# Design review: a minibinder against a Dokdonia DUF192 protein

The target is a DUF192 domain-containing protein from Dokdonia, and the sequence used may represent a single domain. The site centers on an exposed strand and nearby loops, which offer backbone hydrogen bonds, charged groups and a hydrophobic patch.

Target sequence: MKLIKPFTLSLAALLTLSSCNNTSGSDKVITMETPAFNKEGELSLYKASGKLIRTIDVEVADTAFEQETDLKNRDLLKAHQGMLFLYPEEDLRGYFMKDIRYPLDIIFINRDNRIVSFAENTTPLDDSTFLPSQVPAQLVLKINGGLSEEWVIEVGDYVEWKFTN

Starting minibinder, 77 residues: SLEALIPKLRRMLRSNALSFSEFQEALEEIVAVDPDYKENLDLFKELTKNGDEKEAQAVFKETAKAFLKYYAGSVLD

A model of the two together, with the target as the first chain:
């Protein structure tokens, strides 16, 4: 670590701008309204052989805001529900469980819609354990913890999905 | 610029969802401001290439924290 640079900081006034966000402790609660699950599509999971495993309802996170909002501060998903994350590029990715109150199975999916890795039964509220994709992913599916094992979802299985309009 | 980099790094340190291309881009911006961090960028790239993603993320995290402490006076806003 190199910390030998001068300490004069011309941006001290910018640090005080946190006061605009420094209303009473209730300013932290302006983000506490939990949206209900909003079905935006359906996702079908298939064995590598093409056998249907299950079709679930999905909410879609395809903007940076939605992807950062994640499942934070929400009630447990129902077993037929998930959140589908759509990214513009395939990349190595990772998640934390900050503000997520229930265990998830995080399913990493490549650009060919094939499942490539899992983070299963994640620890709720864990903001310190980085959960990497291990393989580049372009889609991520989050479902309740334990369902991947229950449904026997494996690497090499694949998904198809469609928007509901 | 330093003015844009400080809030970007703070946002990334709070984020639940990040890509390794974003980590690398941010480290490149750090090095553009302060070349003494070149070793940290090189280590990040080596760890990522070798499949050591948890370690690579930790290199980003500690580098961003050190940079913010020096150039912004604190990690948090």
């Amino acid at each position: 670590m190199k910390l030998i640079k001068p300490f004069t900081l011309s941006l001290a006034a910018l640090l005080t701008l946190s006061s605009c966000n420094n209303t009473s402790g209730s300013d932290k609660v302006i983000t506490m309204e939990t949206p209900a699950f909003n079905k935006e599509g359906e996702l079908s999971l298939y064995k590598a052989s093409g056998k249907l495993i299950r079709t679930i309802d999905v909410e879609v996170a395809d903007t940076a805001f939605e992807q950062e909002t994640d499942l934070k501060n929400r009630d447990l998903l129902k077993a037929h529900q998930g959140m589908l994350f759509l990214y513009p590029e395939e990349d190595l990715r990772g998640y934390f469980m900050k503000d997520i109150r229930y265990p998830l199975d995080i399913i990493f999916i490549n650009r060919d819609n094939r499942i490539v890795s899992f983070a299963e039964n994640t620890t709720p509220l864990d903001d310190s354990t980085f959960l990497p994709s291990q393989v580049p992913a372009q889609l991520v599916l989050k479902i309740n913890g334990g369902l991947s094992e229950e449904w026997v979802i494996e690497v090499g299985d694949y998904v198809e999905w469609k928007f509901t309009n | 610029s330093l003015e844009a980099l400080i809030p970007k790094l703070r946002r990334m340190l709070r984020s639940n969802a990040l890509s390794f291309s974003e980590f690398q881009e941010a480290l490149e911006e750090i090095v553009a401001v302060d070349p003494d961090y070149k070793e940290n960028l090189d280590l990040f790239k080596e760890l990522t290439k070798n499949g050591d993603e948890k370690e690579a993320q930790a290199v980003f995290k500690e580098t961003a924290k050190a940079f913010l402490k020096y150039y912004a006076g604190s990690v948090l806003d």

The mostly helical binder lays a short strand, Ala17 to Ser19, along target Arg93 to Tyr95, while its second and fourth helices cover target Leu92, Phe130 and Pro132. All structures are predicted, and each swap's effect is inferred from a model's assessment of the interface rather than measured. Each trial modifies the parent, meaning the best design so far.

## 1. A17L and L18E

Together, A17L and L18E are computed to be strongly unfavorable. In the parent's strand, Ala17 rests against target Tyr95 and Leu18 shares a backbone hydrogen bond with target Gly94. The variant cannot be placed reliably on the target. Added bulk or charge may disturb the strand pairing, but this trial cannot separate the two. The starting design remains the parent.

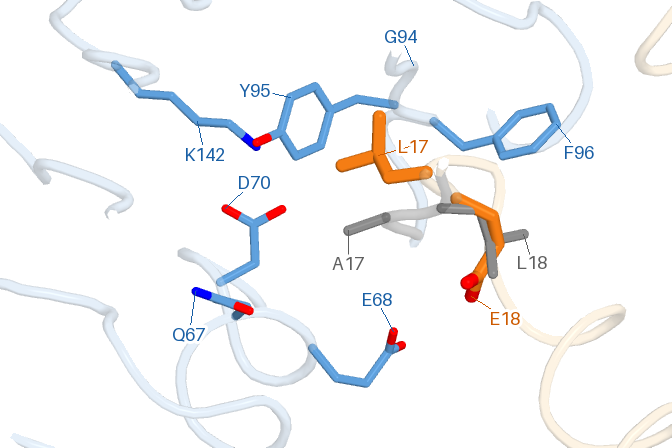
A17L and L18E laid onto the parent's pose near target Gln67, Gly94, Tyr95 and Phe96, with old side chains gray, new ones orange and target residues blue. Each close-up shows one of several predicted models, with close polar atoms joined by dashes; some don't hold up in repeat predictions, and the text doesn't count them.

## 2. K45I

K45I, in the binder's third helix, is computed to be favorable and is carried forward. Neither lysine nor isoleucine makes lasting contact with the target here. The binder's pose shifts, so the effect may be indirect, but no contact explains it.

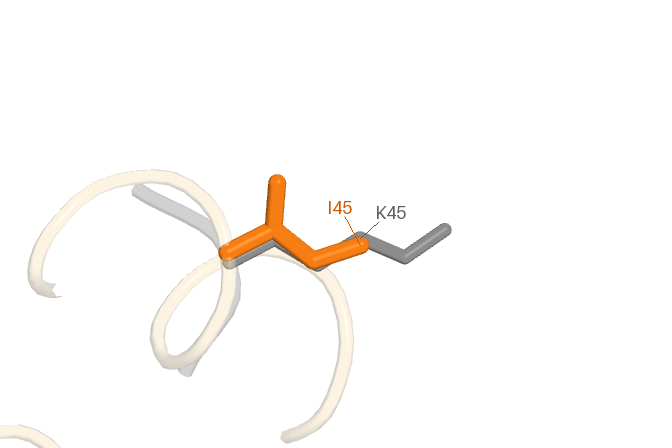
K45I, with no target residue near enough to draw.

## 3. K54V and Y70E

The fourth-helix swaps K54V and Y70E are computed to be favorable as a pair, and both enter the parent. Binder Lys54 lies against target Phe130 and Pro132, whereas valine touches only Pro132. A compact nonpolar side chain plausibly suits the proline ring. Binder position 70 has no consistent target partner before or after the swap, and neither change can be credited alone.

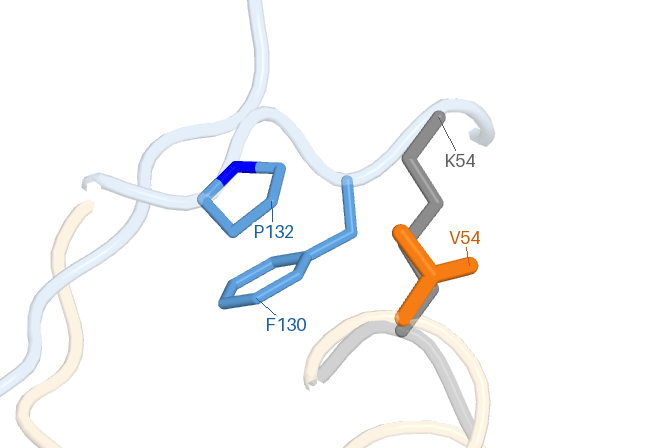
K54V beside target Phe130 and Pro132.

## 4. S19W and Q57M

Combining S19W with Q57M is computed to be highly unfavorable, so the parent stands. Ser19, in the binder's strand, hydrogen-bonds to target Asp91, while Gln57 in the fourth helix leans on target Phe130. The variant has no dependable pose. Replacing a small hydroxyl-bearing side chain with a bulky indole could spoil the fit at Asp91, though the methionine may also contribute.

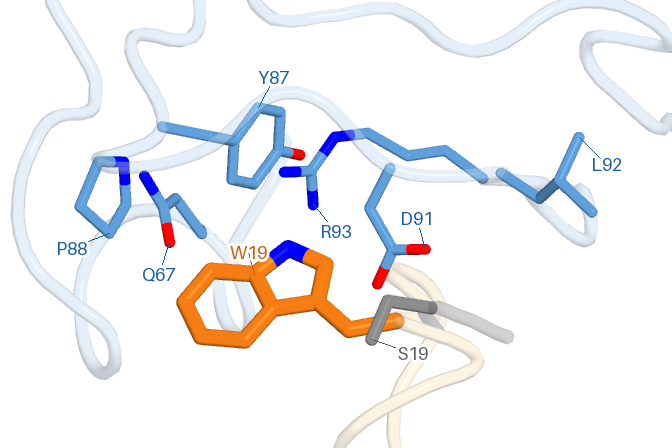
S19W among target Tyr87, Asp91, Leu92 and Arg93.

## 5. R14I and S21Y

R14I with S21Y is computed to be very unfavorable, and neither is kept. Binder Arg14, in the first helix, only grazes target Glu68 and Lys98. Binder Ser21, early in the second helix, holds target Asp91 through both backbone and side-chain hydrogen bonds. Tyrosine is probably too long to reproduce that arrangement, but the variant's placement is uncertain and either swap could be responsible.

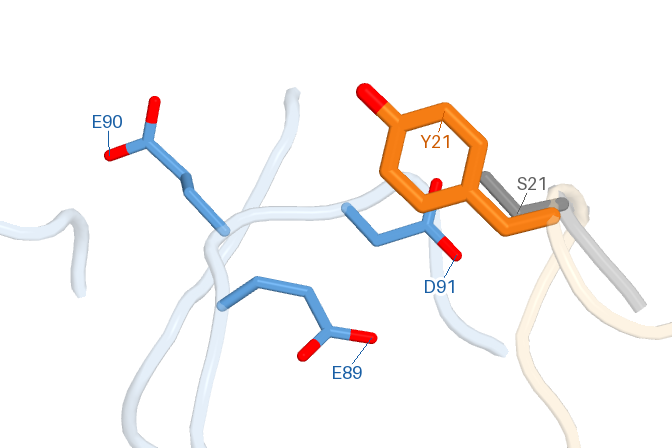
S21Y near target Glu89, Glu90 and Asp91.

## 6. S21R and V54E

The pair S21R and V54E is computed to be strongly unfavorable and is dropped. Binder Arg21 keeps the backbone bond to target Asp91 and adds a salt bridge to target Glu89, but loses serine's side-chain bond. Binder Glu54 leaves target Pro132 and merely brushes Phe130.

Nearby contacts also rearrange: binder Leu18 gains target Phe96 and Phe130, while binder Phe23 loses Phe130. The new contacts apparently cannot offset the lost hydrogen bond, a charge beside the hydrophobic patch, or both.

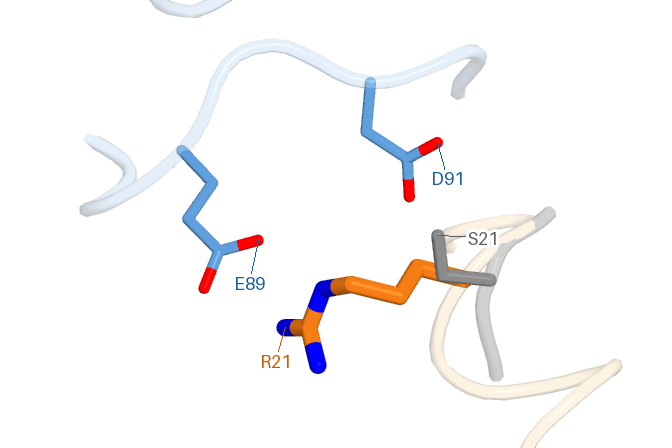
S21R with target Glu89 and Asp91.

## 7. F20Y

On its own, F20Y is computed to be highly unfavorable, and phenylalanine stays. At the start of the binder's second helix, either ring sits against target Leu92, Arg93 and Phe130, with the backbone bond to Leu92 intact. Binder Glu53 even gains a hydrogen bond to the backbone of target Gln134. The contacts do not explain the penalty, although partly burying an unpaired hydroxyl is a possible cause.

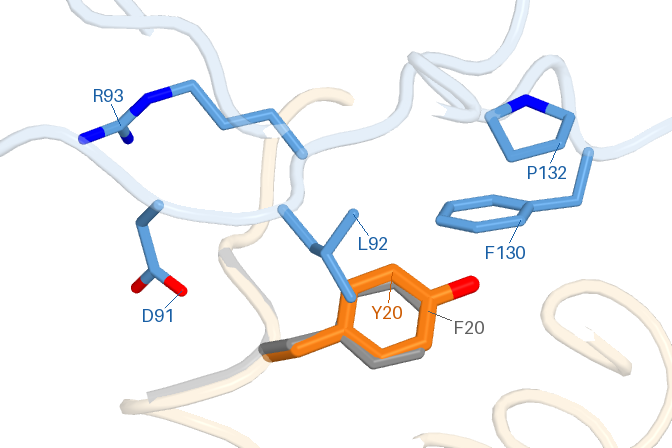
F20Y near target Leu92, Arg93 and Phe130, with the parent laid onto the variant's pose.

## 8. A17L

A17L alone is computed to be very unfavorable, leaving the parent unchanged. Binder Ala17 fits against target Tyr95, and with leucine no reliable pose emerges. As in trial 1, the paired strands seem to leave little room for a larger side chain. The penalty here needs no help from L18E, whose own effect remains unknown.

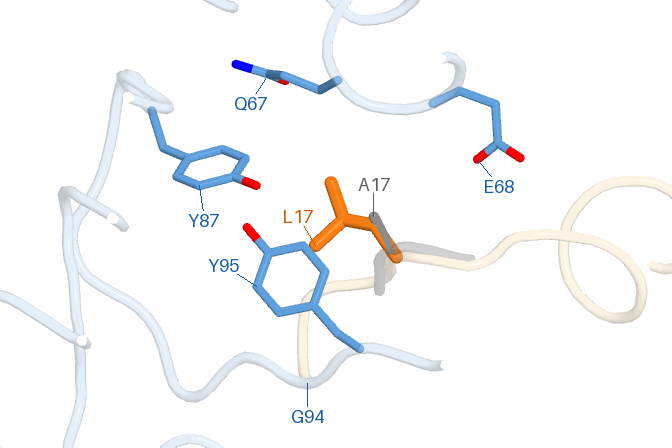
A17L beside target Gln67, Gly94 and Tyr95.

## 9. E53L

In the fourth helix, E53L is computed to be favorable and joins the parent. Binder Glu53 touches only target Pro132, whereas leucine also reaches target Leu92 and Gln134. The likely benefit is that a nonpolar side chain covers this largely hydrophobic surface without the cost of stripping water from a carboxylate.

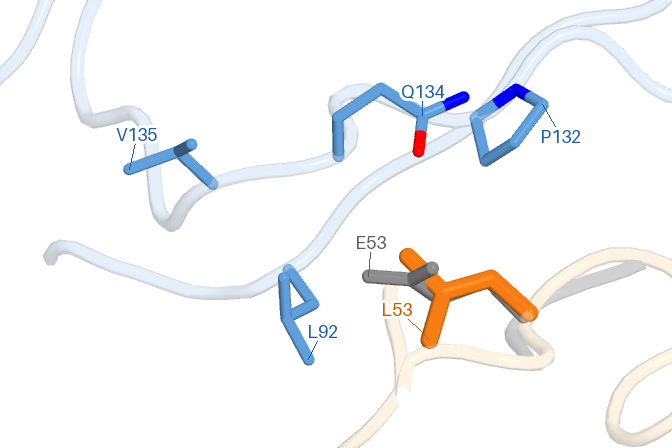
E53L with target Leu92, Pro132, Gln134 and Val135.

## 10. K69I

K69I is computed to be roughly neutral and is not retained. This fourth-helix position has no persistent target contact with either side chain, which fits the lack of change.

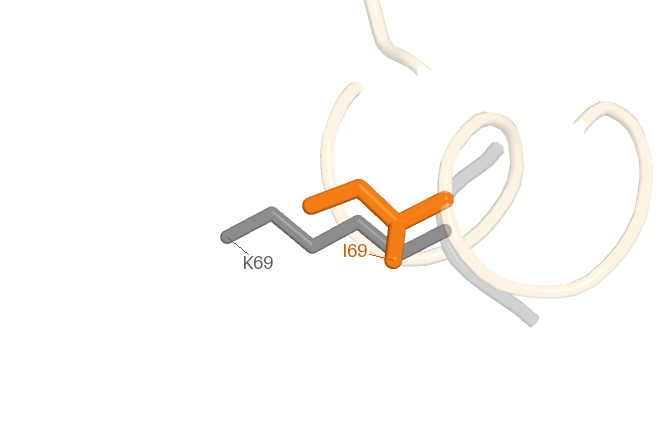
K69I, with no target residue within drawing range.

## 11. S19W

As a single swap, S19W is computed to be strongly unfavorable, so serine stays. Binder Trp19 still touches target Asp91 but no longer hydrogen-bonds to it. Binder Phe20 also loses target Arg93, although binder Leu18 gains target Phe130. The aspartate appears to need a small, well-placed donor more than a broad contact surface. This swap could account for trial 4, leaving Q57M unresolved.

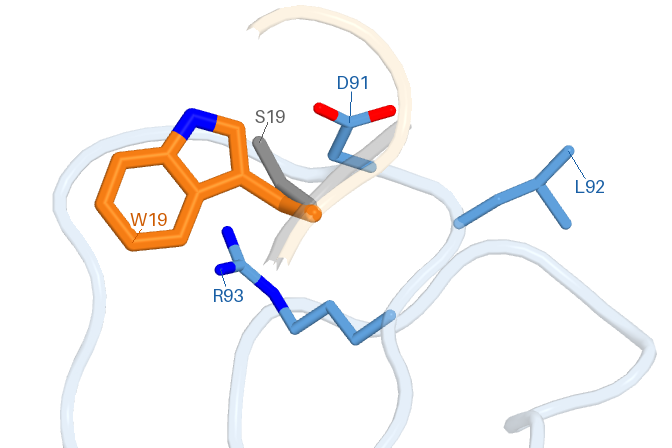
S19W near target Asp91, Leu92 and Arg93, with the parent laid onto the variant's pose.

## 12. E22G and K61E

E22G and K61E are jointly computed to be favorable, and both are carried forward. Neither original residue engages the target steadily. Afterward, Gly22 in the binder's second helix skims target Asp91, and Glu61 in the fourth skims target Phe96.

The pose also shifts. Binder Arg11 forms a salt bridge with target Glu68, and the backbone of binder Leu13 bonds to target Lys98. Binder Ser15 and Asn16 give up their hydrogen bonds to Glu68, and the Asn16 side chain releases the Phe96 backbone. Removing a negative charge near Asp91 may ease repulsion, but the swaps are not tested separately.

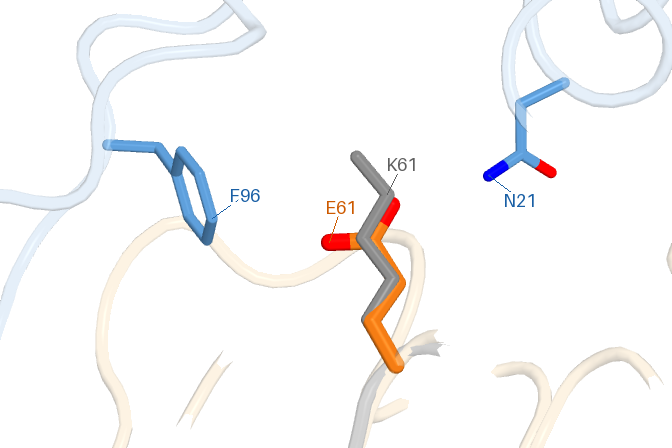
K61E near target Asn21 and Phe96, with the parent laid onto the variant's pose.

## 13. L13E

The first-helix swap L13E is computed to be about neutral, and the parent keeps leucine. Binder position 13 bonds to target Lys98 through its backbone, which probably explains why either side chain serves. An added bond from the backbone of binder Ser15 to Lys98 brings no clear benefit.

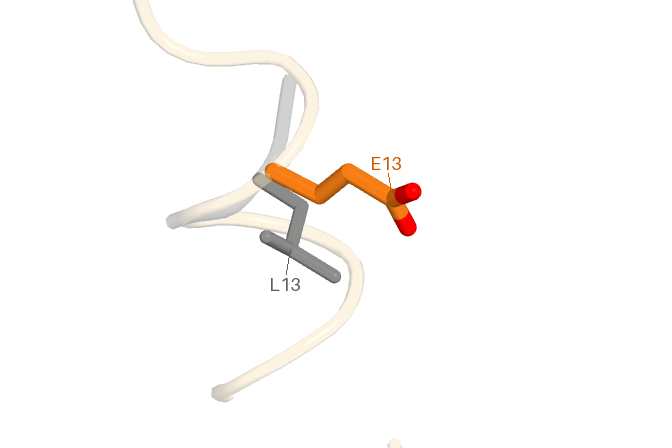
L13E, with no target residue close enough to show.

## 14. E70W

E70W is computed to make little difference and is not adopted. In the current parent, Glu70 of the fourth helix forms a salt bridge with target Lys5, while tryptophan finds no regular partner. The bridge may contribute little, as is common for charge pairs exposed to water.

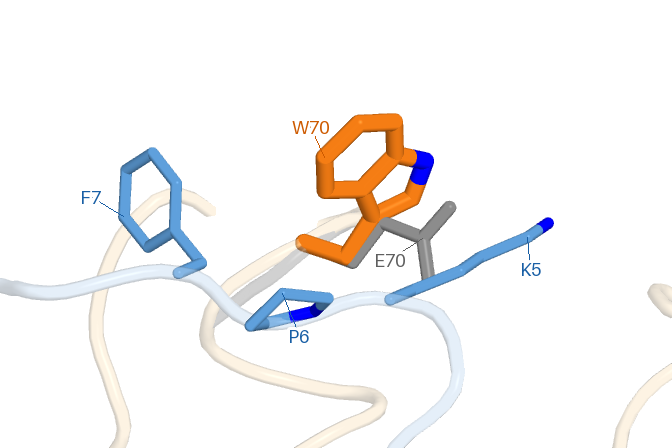
E70W near target Lys5, Pro6 and Phe7, with the parent laid onto the variant's pose.

## 15. E62N and V75N

Together, E62N and V75N are computed to be essentially neutral, so the parent stands. Binder Glu62, in the fourth helix, lies against target Leu14 and Leu17, and asparagine loses those contacts. Position 75, in the binder's tail, has no stable target contact either way. This suggests that packing against these target leucines matters little.

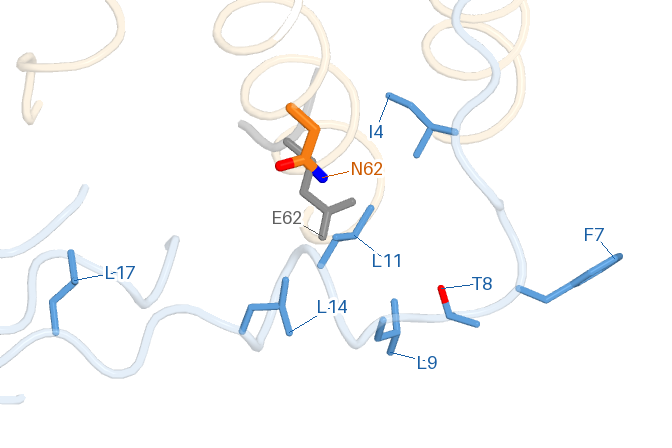
E62N near target Phe7, Leu11, Leu14 and Leu17.

## The best design and what the target wants

The best design comes from trial 12 and carries E22G, K45I, E53L, K54V, K61E and Y70E. It is computed to be far more favorable than the start, with a confidently predicted interface.

Final sequence: SLEALIPKLRRMLRSNALSFSGFQEALEEIVAVDPDYKENLDLFIELTKNGDLVEAQAVFEETAKAFLKEYAGSVLD

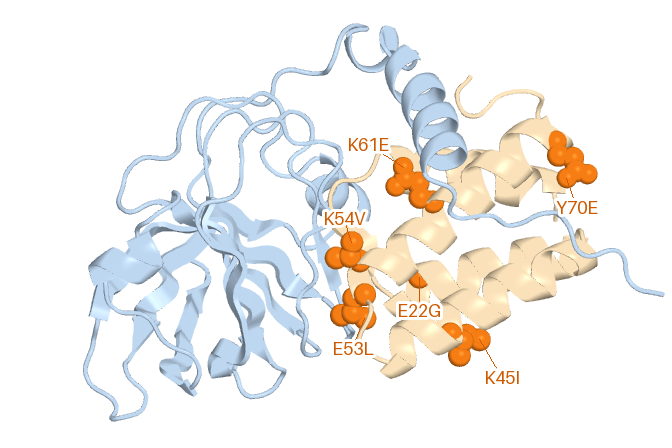
The final complex, with the target pale blue, the binder pale orange and side chains that differ from the start as orange spheres.

The predictions favor an interface carried by binder residues 16 to 21, with backbone hydrogen bonds to target Leu92, Gly94 and Phe96. Within that stretch they prefer a small alanine at 17 against target Tyr95, serine at 19 and probably 21 to bond with target Asp91, and phenylalanine at 20 against target Leu92, Arg93 and Phe130. Around target Pro132 they favor nonpolar side chains: leucine at binder position 53 and, less certainly, valine at 54.

Ile45 and the Gly22 and Glu61 pair are worth keeping, though their predicted benefit may be indirect. Binder positions 13, 62, 69, 70 and 75 tolerate the swaps tried. The predictions argue against bulk at 17 or 19, a ring hydroxyl at 20 and, on evidence from paired swaps only, large side chains at 21.